The target was an adenylyltransferase/cytidyltransferase family protein from a Gracilibacteria bacterium.

Target sequence: MSSAEQTPTDAKNRSKNSPKKHFSHVMCFGTFDIFHPGHEYYLTEASRFADHMTIVIARDHRVFSGKGRDPVHTELLRRDIVERSFPDASVILGNESDIFAPIRDLHPDLLVFGYDQKVPESKIREIFPHIEIVRVGGYEVDKYKSSILRNEIKIQN

Starting binder, a 63-residue minibinder: MKISIEGDMVFVPFDSKRDADAALDALNVEVWGDPDGLYSVLFVPDGDPEDLIRRVREIVAAQ

Structure prediction before any mutation:
């Protein structure tokens, strides 16, 4: 009498653990001031899509507000902190005069943005029609926003 | 507030969230915004970049 056996070839169970799509080169963008678990989540999820990840750090002049809202860390320190957390990624400073230059120069096939990041998707698709755009969800974004952390630092002083 | 033209985009380092939100609501153009809440916005001009700069300054002045 043969035993009842489950089918060994149900591919649906295996797909739960697979990456969604596989790309060669993902590019991510951010200020990454006061690096926190929300930034780690974003970059970790993005890294799962591709063989190689480039992380573009916003330049200081693009984040300077002039009213005590400057980044806590310089662009070089922000880069160095992210590099330590993601040693397999290429972490670069953005271009001083053309925010699209890293995309033109490095030819990623995927851009990953945060859920609430405002980006000009139509303009990007016009310039780079072959690049896919994906968004990932936030991780406790309100708790770890740099503006909240910056205010906590000022209160302690 | 030092507004600059950066390639095909206009960079505006707003002094406040209120000013940034007012401009975002009034201008029907695409943007690249600062996800960390520093109120700096790159605007995709819908025509002459200088026209966009003038409109931004008018919106901020009305606040």
């Amino acid at each position: 009498m043969s035993s009842a056996e489950q089918t060994p070839t149900d591919a649906k169970n295996r797909s739960k653990n697979s990456p969604k799509k596989h790309f060669s080169h993902v590019m991510c963008f951010g200020t990454f001031d006061i690096f926190h678990p929300g930034h780690e989540y974003y970059l970790t999820e993005a890294s799962r899509f591709a063989d190689h990840m480039t992380i573009v750090i916003a330049r200081d002049h693009r984040v300077f507000s002039g009213k005590g809202r400057d980044p806590v860390h310089t662009e070089l320190l922000r880069r160095d902190i992210v590099e330590r957390s993601f040693p397999d990624a290429s972490v670069i400073l953005g271009n001083e005069s053309d925010i699209f230059a890293p995309i033109r120069d490095l030819h990623p096939d995927l851009l990953v943005f945060g859920y609430d990041q405002k980006v000009p998707e139509s303009k990007i698709r016009e310039i780079f029609p072959h690049i896919e755009i994906v968004r990932v969800g936030g991780y406790e974004v309100d708790k770890y926003k740099s503006s909240i952390l910056r205010n906590e630092i000022k209160i302690q002083n | 507030m030092k507004i600059s033209i950066e390639g095909d985009m206009v960079f505006v380092p707003f002094d406040s969230k209120r000013d940034a939100d007012a401009a975002l609501d009034a201008l029907n153009v695409e943007v690249w915004g600062d996800p960390d809440g520093l109120y700096s916005v790159l605007f995709v001009p819908d025509g002459d970049p200088e026209d966009l700069i003038r409109r931004v300054r008018e919106i901020v002045a009305a606040q």

Every structure and outcome described here was computed, with nothing measured in a laboratory.

When the first swap, L24M, was modeled, the complex was greatly destabilized. L24, in the binder's first helix, had made no steady contact, whereas the methionine packed against target K118. The binder also shifted, gaining contacts with target S65 and K67 but losing those from its M9, E30 and W32 to target F100, E121 and V119, respectively. The new contacts apparently did not repay that displacement, and the starting binder remained the working design.

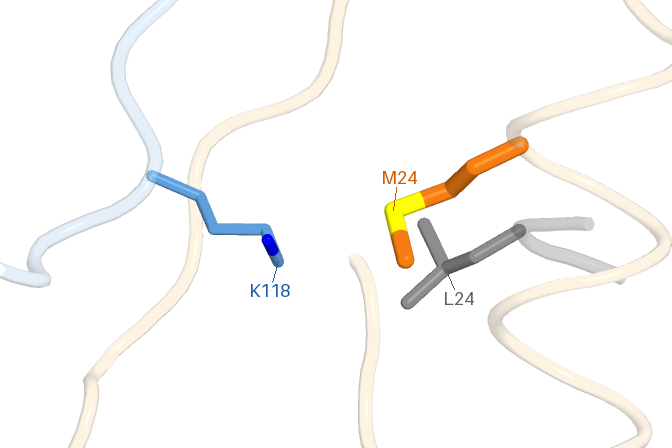
L24M beside target K118, with the old side chain gray, the new one orange and target residues blue, as in all the close-ups. In every panel, a dashed line is a polar contact in that particular model; the discussion ignores those that don't recur across predictions.

Carrying L38P, the binder was about unchanged in predicted binding. The loop leucine had no steady partner, while the proline rested against target V63, and binder D15 formed a salt bridge with target K67. The loop seemed to accept a rigid residue without profiting from it, and the swap was not kept.

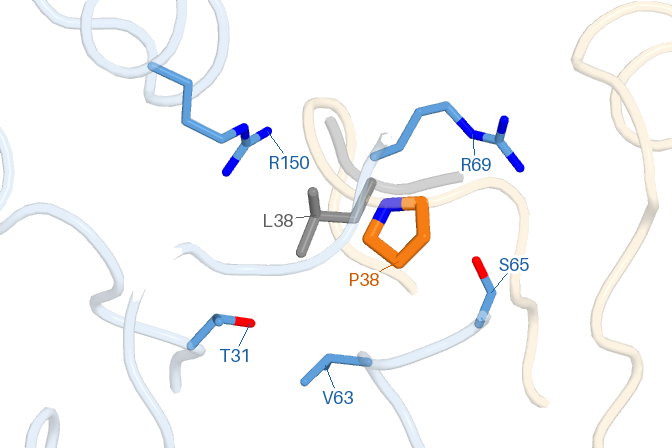
L38P with target T31, V63, S65, R69 and R150.

The K17L change was predicted to hurt binding severely. Neither side chain at this first-helix position touched the target steadily, yet the pose moved. Binder D36 gained a hydrogen bond to target S146, while binder M9, E30 and V44 lost contacts with target F100, E121 and K123, respectively. The contacts did not reveal why the binder moved, and the swap was dropped.

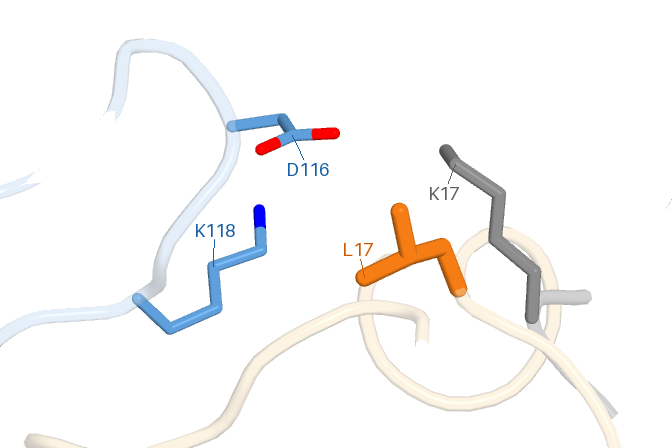
K17L with target D116 and K118, the old binder laid onto the new pose.

For L24F/E30D, the computed verdict was plainly weaker binding, and the pair was discarded. The phenylalanine packed against target K118. In the loop, binder E30 had lain against target P120 and S122, hydrogen-bonding to S122 and to the backbone from E121 to K123; aspartate kept only the P120 contact. Being one carbon shorter, it probably could not reach those backbone groups, although the helix swap may have shared the blame.

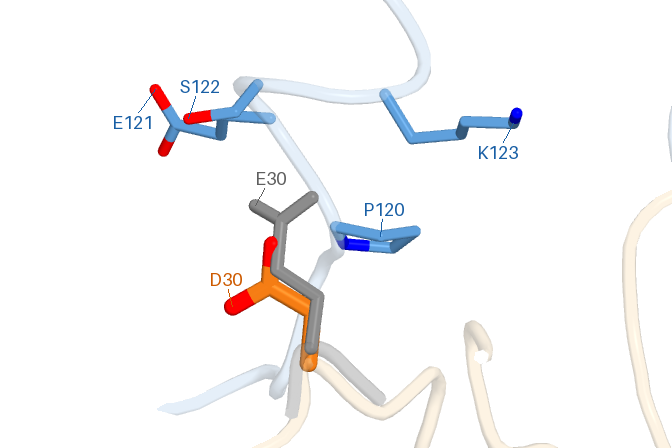
E30D with target P120, E121, S122 and K123.

Following E6D/E30M, the binder was expected to bind far more weakly, and no reliable pose emerged. E6, on the binder's first strand, had formed a salt bridge with target R62, a hydrogen bond to H61 and a contact with S97. Aspartate shortened that reach, while methionine removed the carboxylate from binder position 30. Either could have been responsible, and neither was kept.

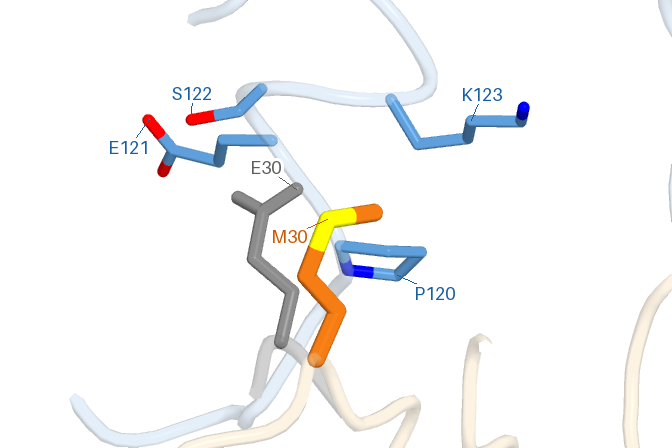
E30M with target P120, E121, S122 and K123.

When M9W/E30Y was modeled, the complex was strongly destabilized and its arrangement became uncertain. M9, on the binder's second strand, had packed against target F100. Tryptophan may have been too bulky there, and tyrosine was a poor mimic of the glutamate that had bonded to the target's backbone. Their effects could not be separated, and the working design stayed as it was.

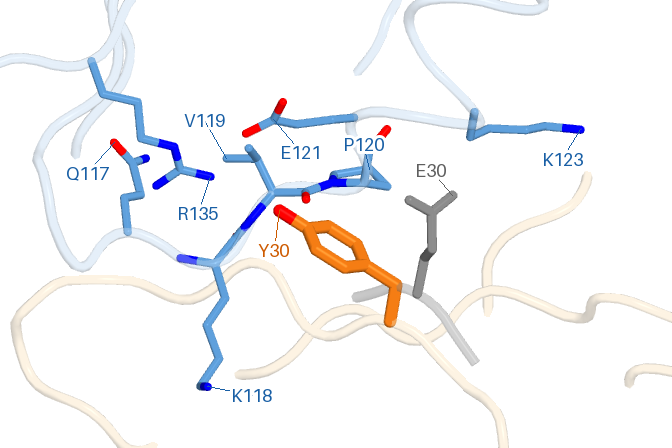
E30Y with target Q117 to E121, K123 and R135, the variant laid onto the earlier design's pose.

Carrying G7N/V31D, the binder was badly impaired in predicted binding and could not be placed with confidence. Binder G7 had made a backbone hydrogen bond with target S97, and binder V31 had packed against target K118. Asparagine may have strained a loop suited to glycine, and aspartate, though opposite in charge to lysine, offered little nonpolar surface. Both swaps were set aside.

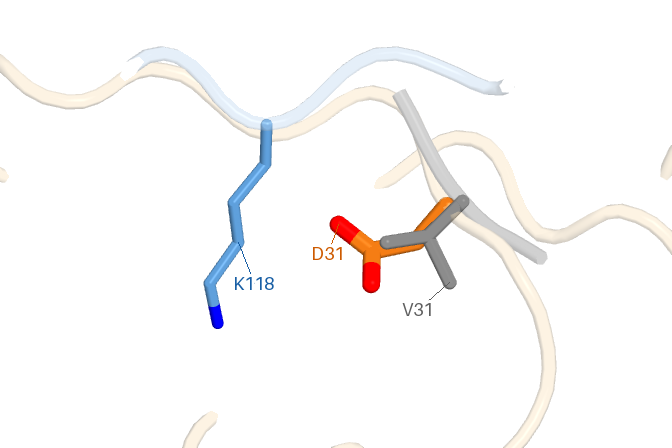
V31D beside target K118.

The V31L change was also predicted to hurt binding severely, leaving no dependable pose, and was rejected. This step isolated the binder residue that lay against target K118. Since leucine is also hydrophobic, shape probably mattered: valine is compact and branches next to the backbone, favoring an extended chain.

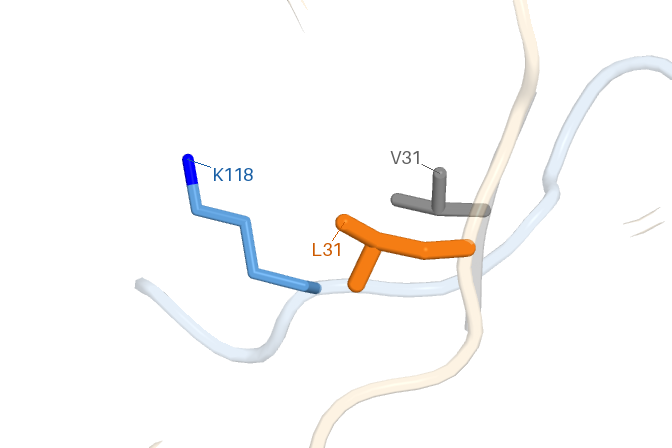
V31L beside target K118.

For D15I/L42I, the prediction was much weaker binding, with no settled pose. Binder D15, in a loop, had only grazed target K67, whereas L42, on the third strand, had packed against target I99. Moving the branch point of the side chain may have spoiled that fit, but L42I was never tried alone. The pair was dropped.

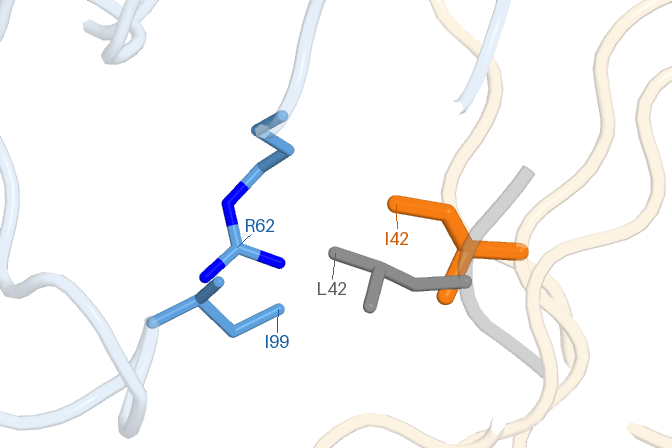
L42I with target R62 and I99.

Following P13Q, the binder was predicted to bind more strongly. The proline, on its second strand, had made no steady contact, but the glutamine hydrogen-bonded to the backbone of target H61. Elsewhere, binder E6 bonded to the backbone of target I99, and binder D8 formed a salt bridge with target K123. A flexible amide evidently suited backbone groups that proline could not engage. This variant became the working design.

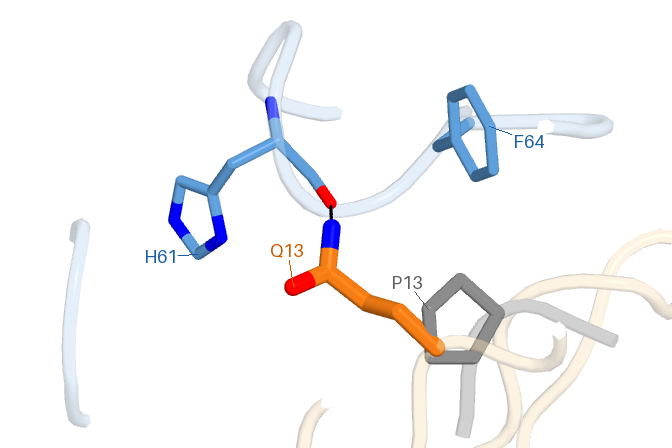
P13Q with target H61 and F64.

When F11L/G33Q was modeled, the complex was further stabilized, and both swaps were carried forward. On the second strand, leucine packed against target R62 as phenylalanine had. In the loop, glutamine preserved the glycine's backbone hydrogen bond with target K118 and added side-chain packing against it. Binder W32, D34 and D36 gained contacts with target F113, Q117 and T31, respectively, while binder E6 lost its S97 packing and I99 bond. A better-seated loop was a plausible cause, though neither swap was isolated.

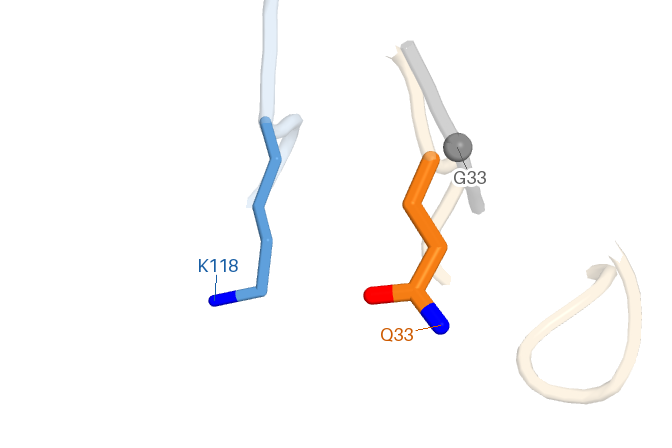
G33Q beside target K118.

Carrying L38P, now on the updated working design, the binder was again essentially unchanged in predicted binding. Where leucine had lacked a steady contact, proline just brushed target R69, and binder D36 came to rest against target D33. Position 38 appeared peripheral in both settings, and the leucine stayed.

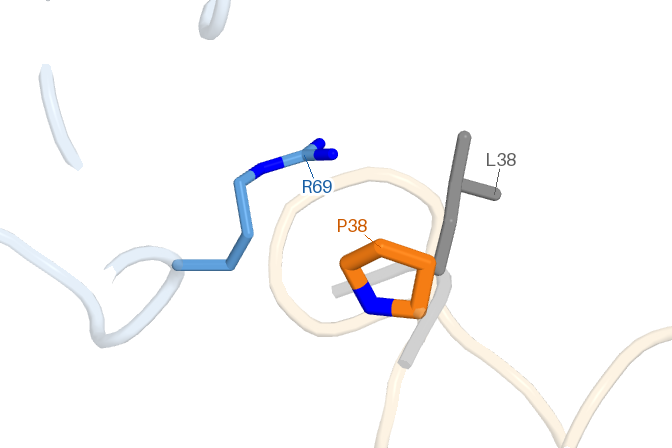
L38P beside target R69.

The Q13K/W32Y change was predicted to hurt binding greatly, and no convincing pose remained. Binder W32 had nestled among target F29, I99, F100, F113, V119 and P120, a hydrophobic patch that the smaller, more polar tyrosine would probably fill less well. Lysine also replaced the amide that had bonded to target H61, bringing positive charge near target R62. Either swap could have done the damage, and both were discarded.

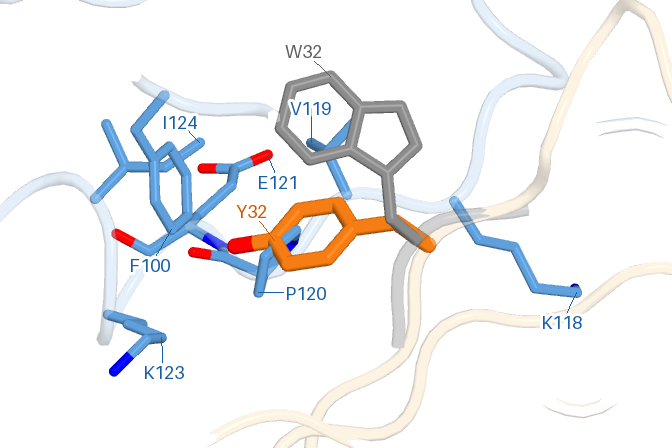
W32Y with target F100, K118 to E121, K123 and I124, the variant laid onto the earlier design's pose.

For K17L/G37A, the computed verdict was stronger binding, and the pair entered the working design. Binder position 17 still had no steady contact, but the alanine's methyl group packed against target V63, where the loop glycine had offered nothing. Binder D34 gained a hydrogen bond to the backbone of target T31, while binder W32 lost touch with target F113. The contacts pointed toward the alanine, and K17L alone had been harmful earlier. That was on a different background, however, so the credit remained uncertain.

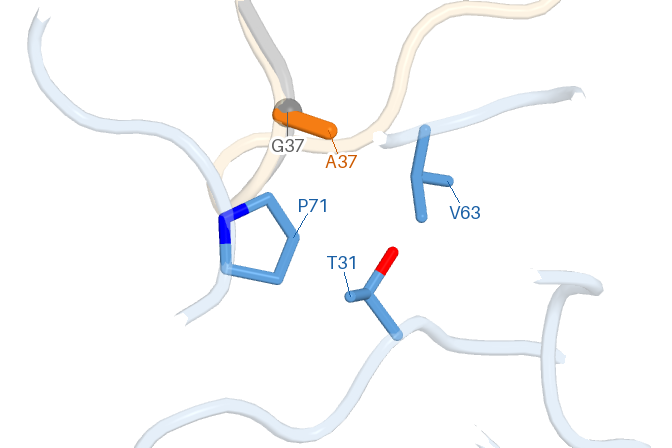
G37A with target T31, V63 and P71.

Following F14H/D34H, the binder was expected to bind far more weakly, and its position could not be resolved. Binder F14, in a loop, had hardly reached target K67. Binder D34 had been closely engaged, packing against target G30 and T31 and hydrogen-bonding to T31 and Q117. A larger, mostly neutral ring was unlikely to reproduce that network, although losing the phenylalanine could also have disturbed the binder's fold. Neither swap was retained.

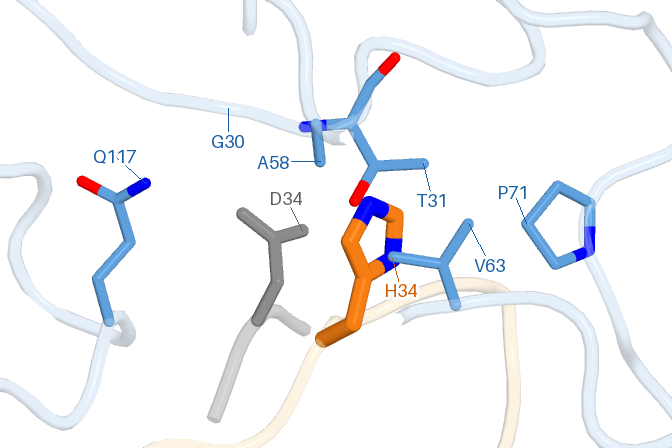
D34H with target G30, T31, A58, V63, P71 and Q117, the variant laid onto the earlier design's pose.

When L11M was modeled, the stability of the complex was largely unaffected. Methionine packed against target R62 as leucine had, although binder D34 lost its bond to the backbone of target T31. Phenylalanine had made the same R62 contact, suggesting that several nonpolar shapes could lie along the arginine. The working design kept its leucine.

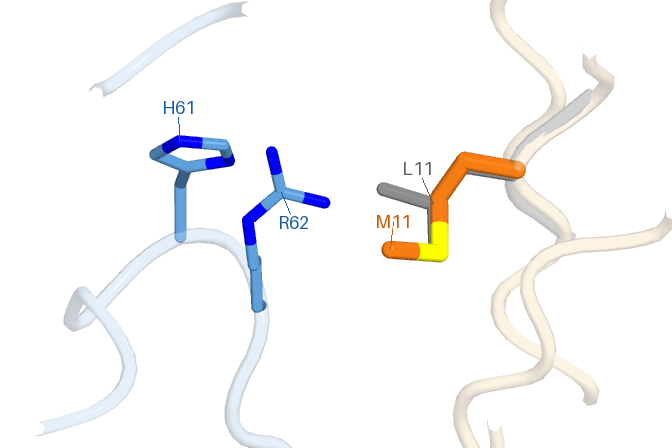
L11M with target H61 and R62.

Carrying D15F/S40T, the binder was about level with the working design in predicted binding. Binder D15 had by then formed a salt bridge with target K67, which phenylalanine only skimmed. On the third strand, threonine kept the serine's hydrogen bond to the backbone of target R62 and added packing against that residue, while binder L11 lost its own R62 contact. Gains and losses may have offset each other, and the pair was not adopted.

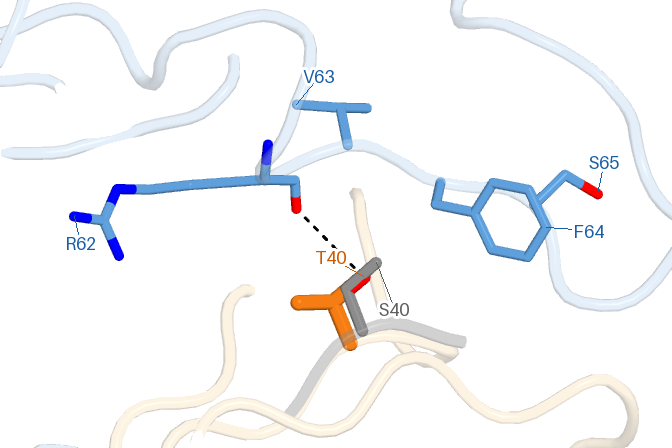
S40T with target R62, V63, F64 and S65.

The Q13E/D36K change was predicted to hurt binding heavily, with no trustworthy pose, and was rejected. Binder Q13 had bonded to the backbone of target H61 and F64 and packed against S65; glutamate lacked its ability to donate side-chain hydrogen bonds. Binder D36, in the loop, had lain against target T31 and bonded to H39 and the backbone of F32 and D33. A carboxylate suits such a cradle of likely donors, which a long, positive lysine probably could not satisfy. The two effects were not separable.

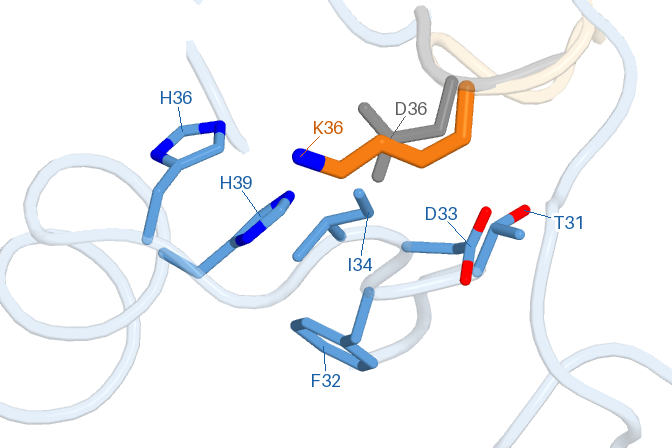
D36K with target T31, F32, D33, I34, H36 and H39, the variant laid onto the earlier design's pose.

For L17E, the prediction was roughly unchanged binding, and the swap was not kept. Neither residue made a steady target contact from the binder's helix. The leucine thus appeared dispensable in this design, which fitted the idea that G37A had driven their joint gain without proving it.

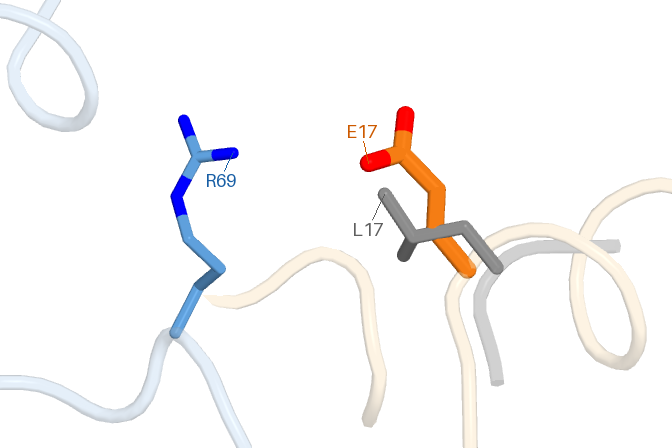
L17E with target R69.

The best design overall carried F11L/P13Q/K17L/G33Q/G37A. It was predicted to bind far better than the starting binder, with a confidently modeled interface.

Final binder: MKISIEGDMVLVQFDSLRDADAALDALNVEVWQDPDALYSVLFVPDGDPEDLIRRVREIVAAQ

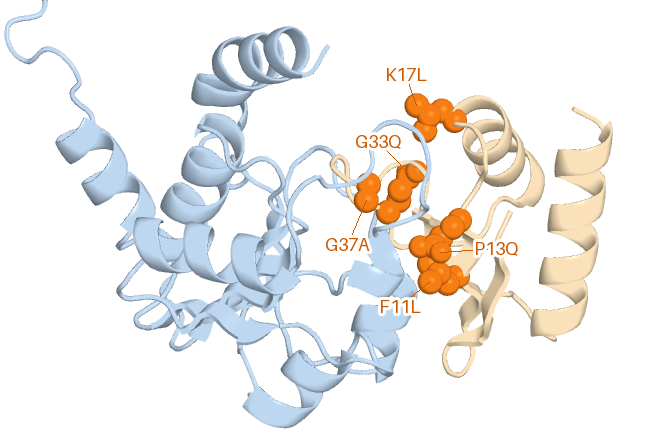
The whole final complex, with the target pale blue, the binder pale orange and the side chains that differ from the start as orange spheres.

The predictions favored a binder whose loop from position 30 to 37 carried much of the interface. Along it, they favored glutamate at 30 for the target's E121 to K123 backbone, compact valine at 31 and glutamine at 33 against target K118, and tryptophan at 32 in the hydrophobic patch around target F29, I99, F100, V119 and P120. Short carboxylates at 34 and 36 suited the hydrogen-bonding groups of target T31 to D33, H39 and Q117, and a small alanine at 37 met target V63.

The binder's strands supplied the other main contacts. Here the models favored a neutral amide at 13 for the backbone of target H61 and F64. Target R62 was met by glutamate at 6, a nonpolar side chain at 11 and a small hydroxyl-bearing residue at 40, while methionine at 9 and leucine at 42 covered target F100 and I99.

The predictions argued against leucine at binder position 31 and against methionine or phenylalanine at 24. They also disfavored replacing binder E30, W32, D34 or D36, or putting a charge at 13, though that evidence came only from paired swaps. Binder position 38 tolerated proline, while the effect of changing 17 depended on the surrounding sequence. Added contacts did not by themselves improve predicted binding, and were favored only where the existing pose was preserved.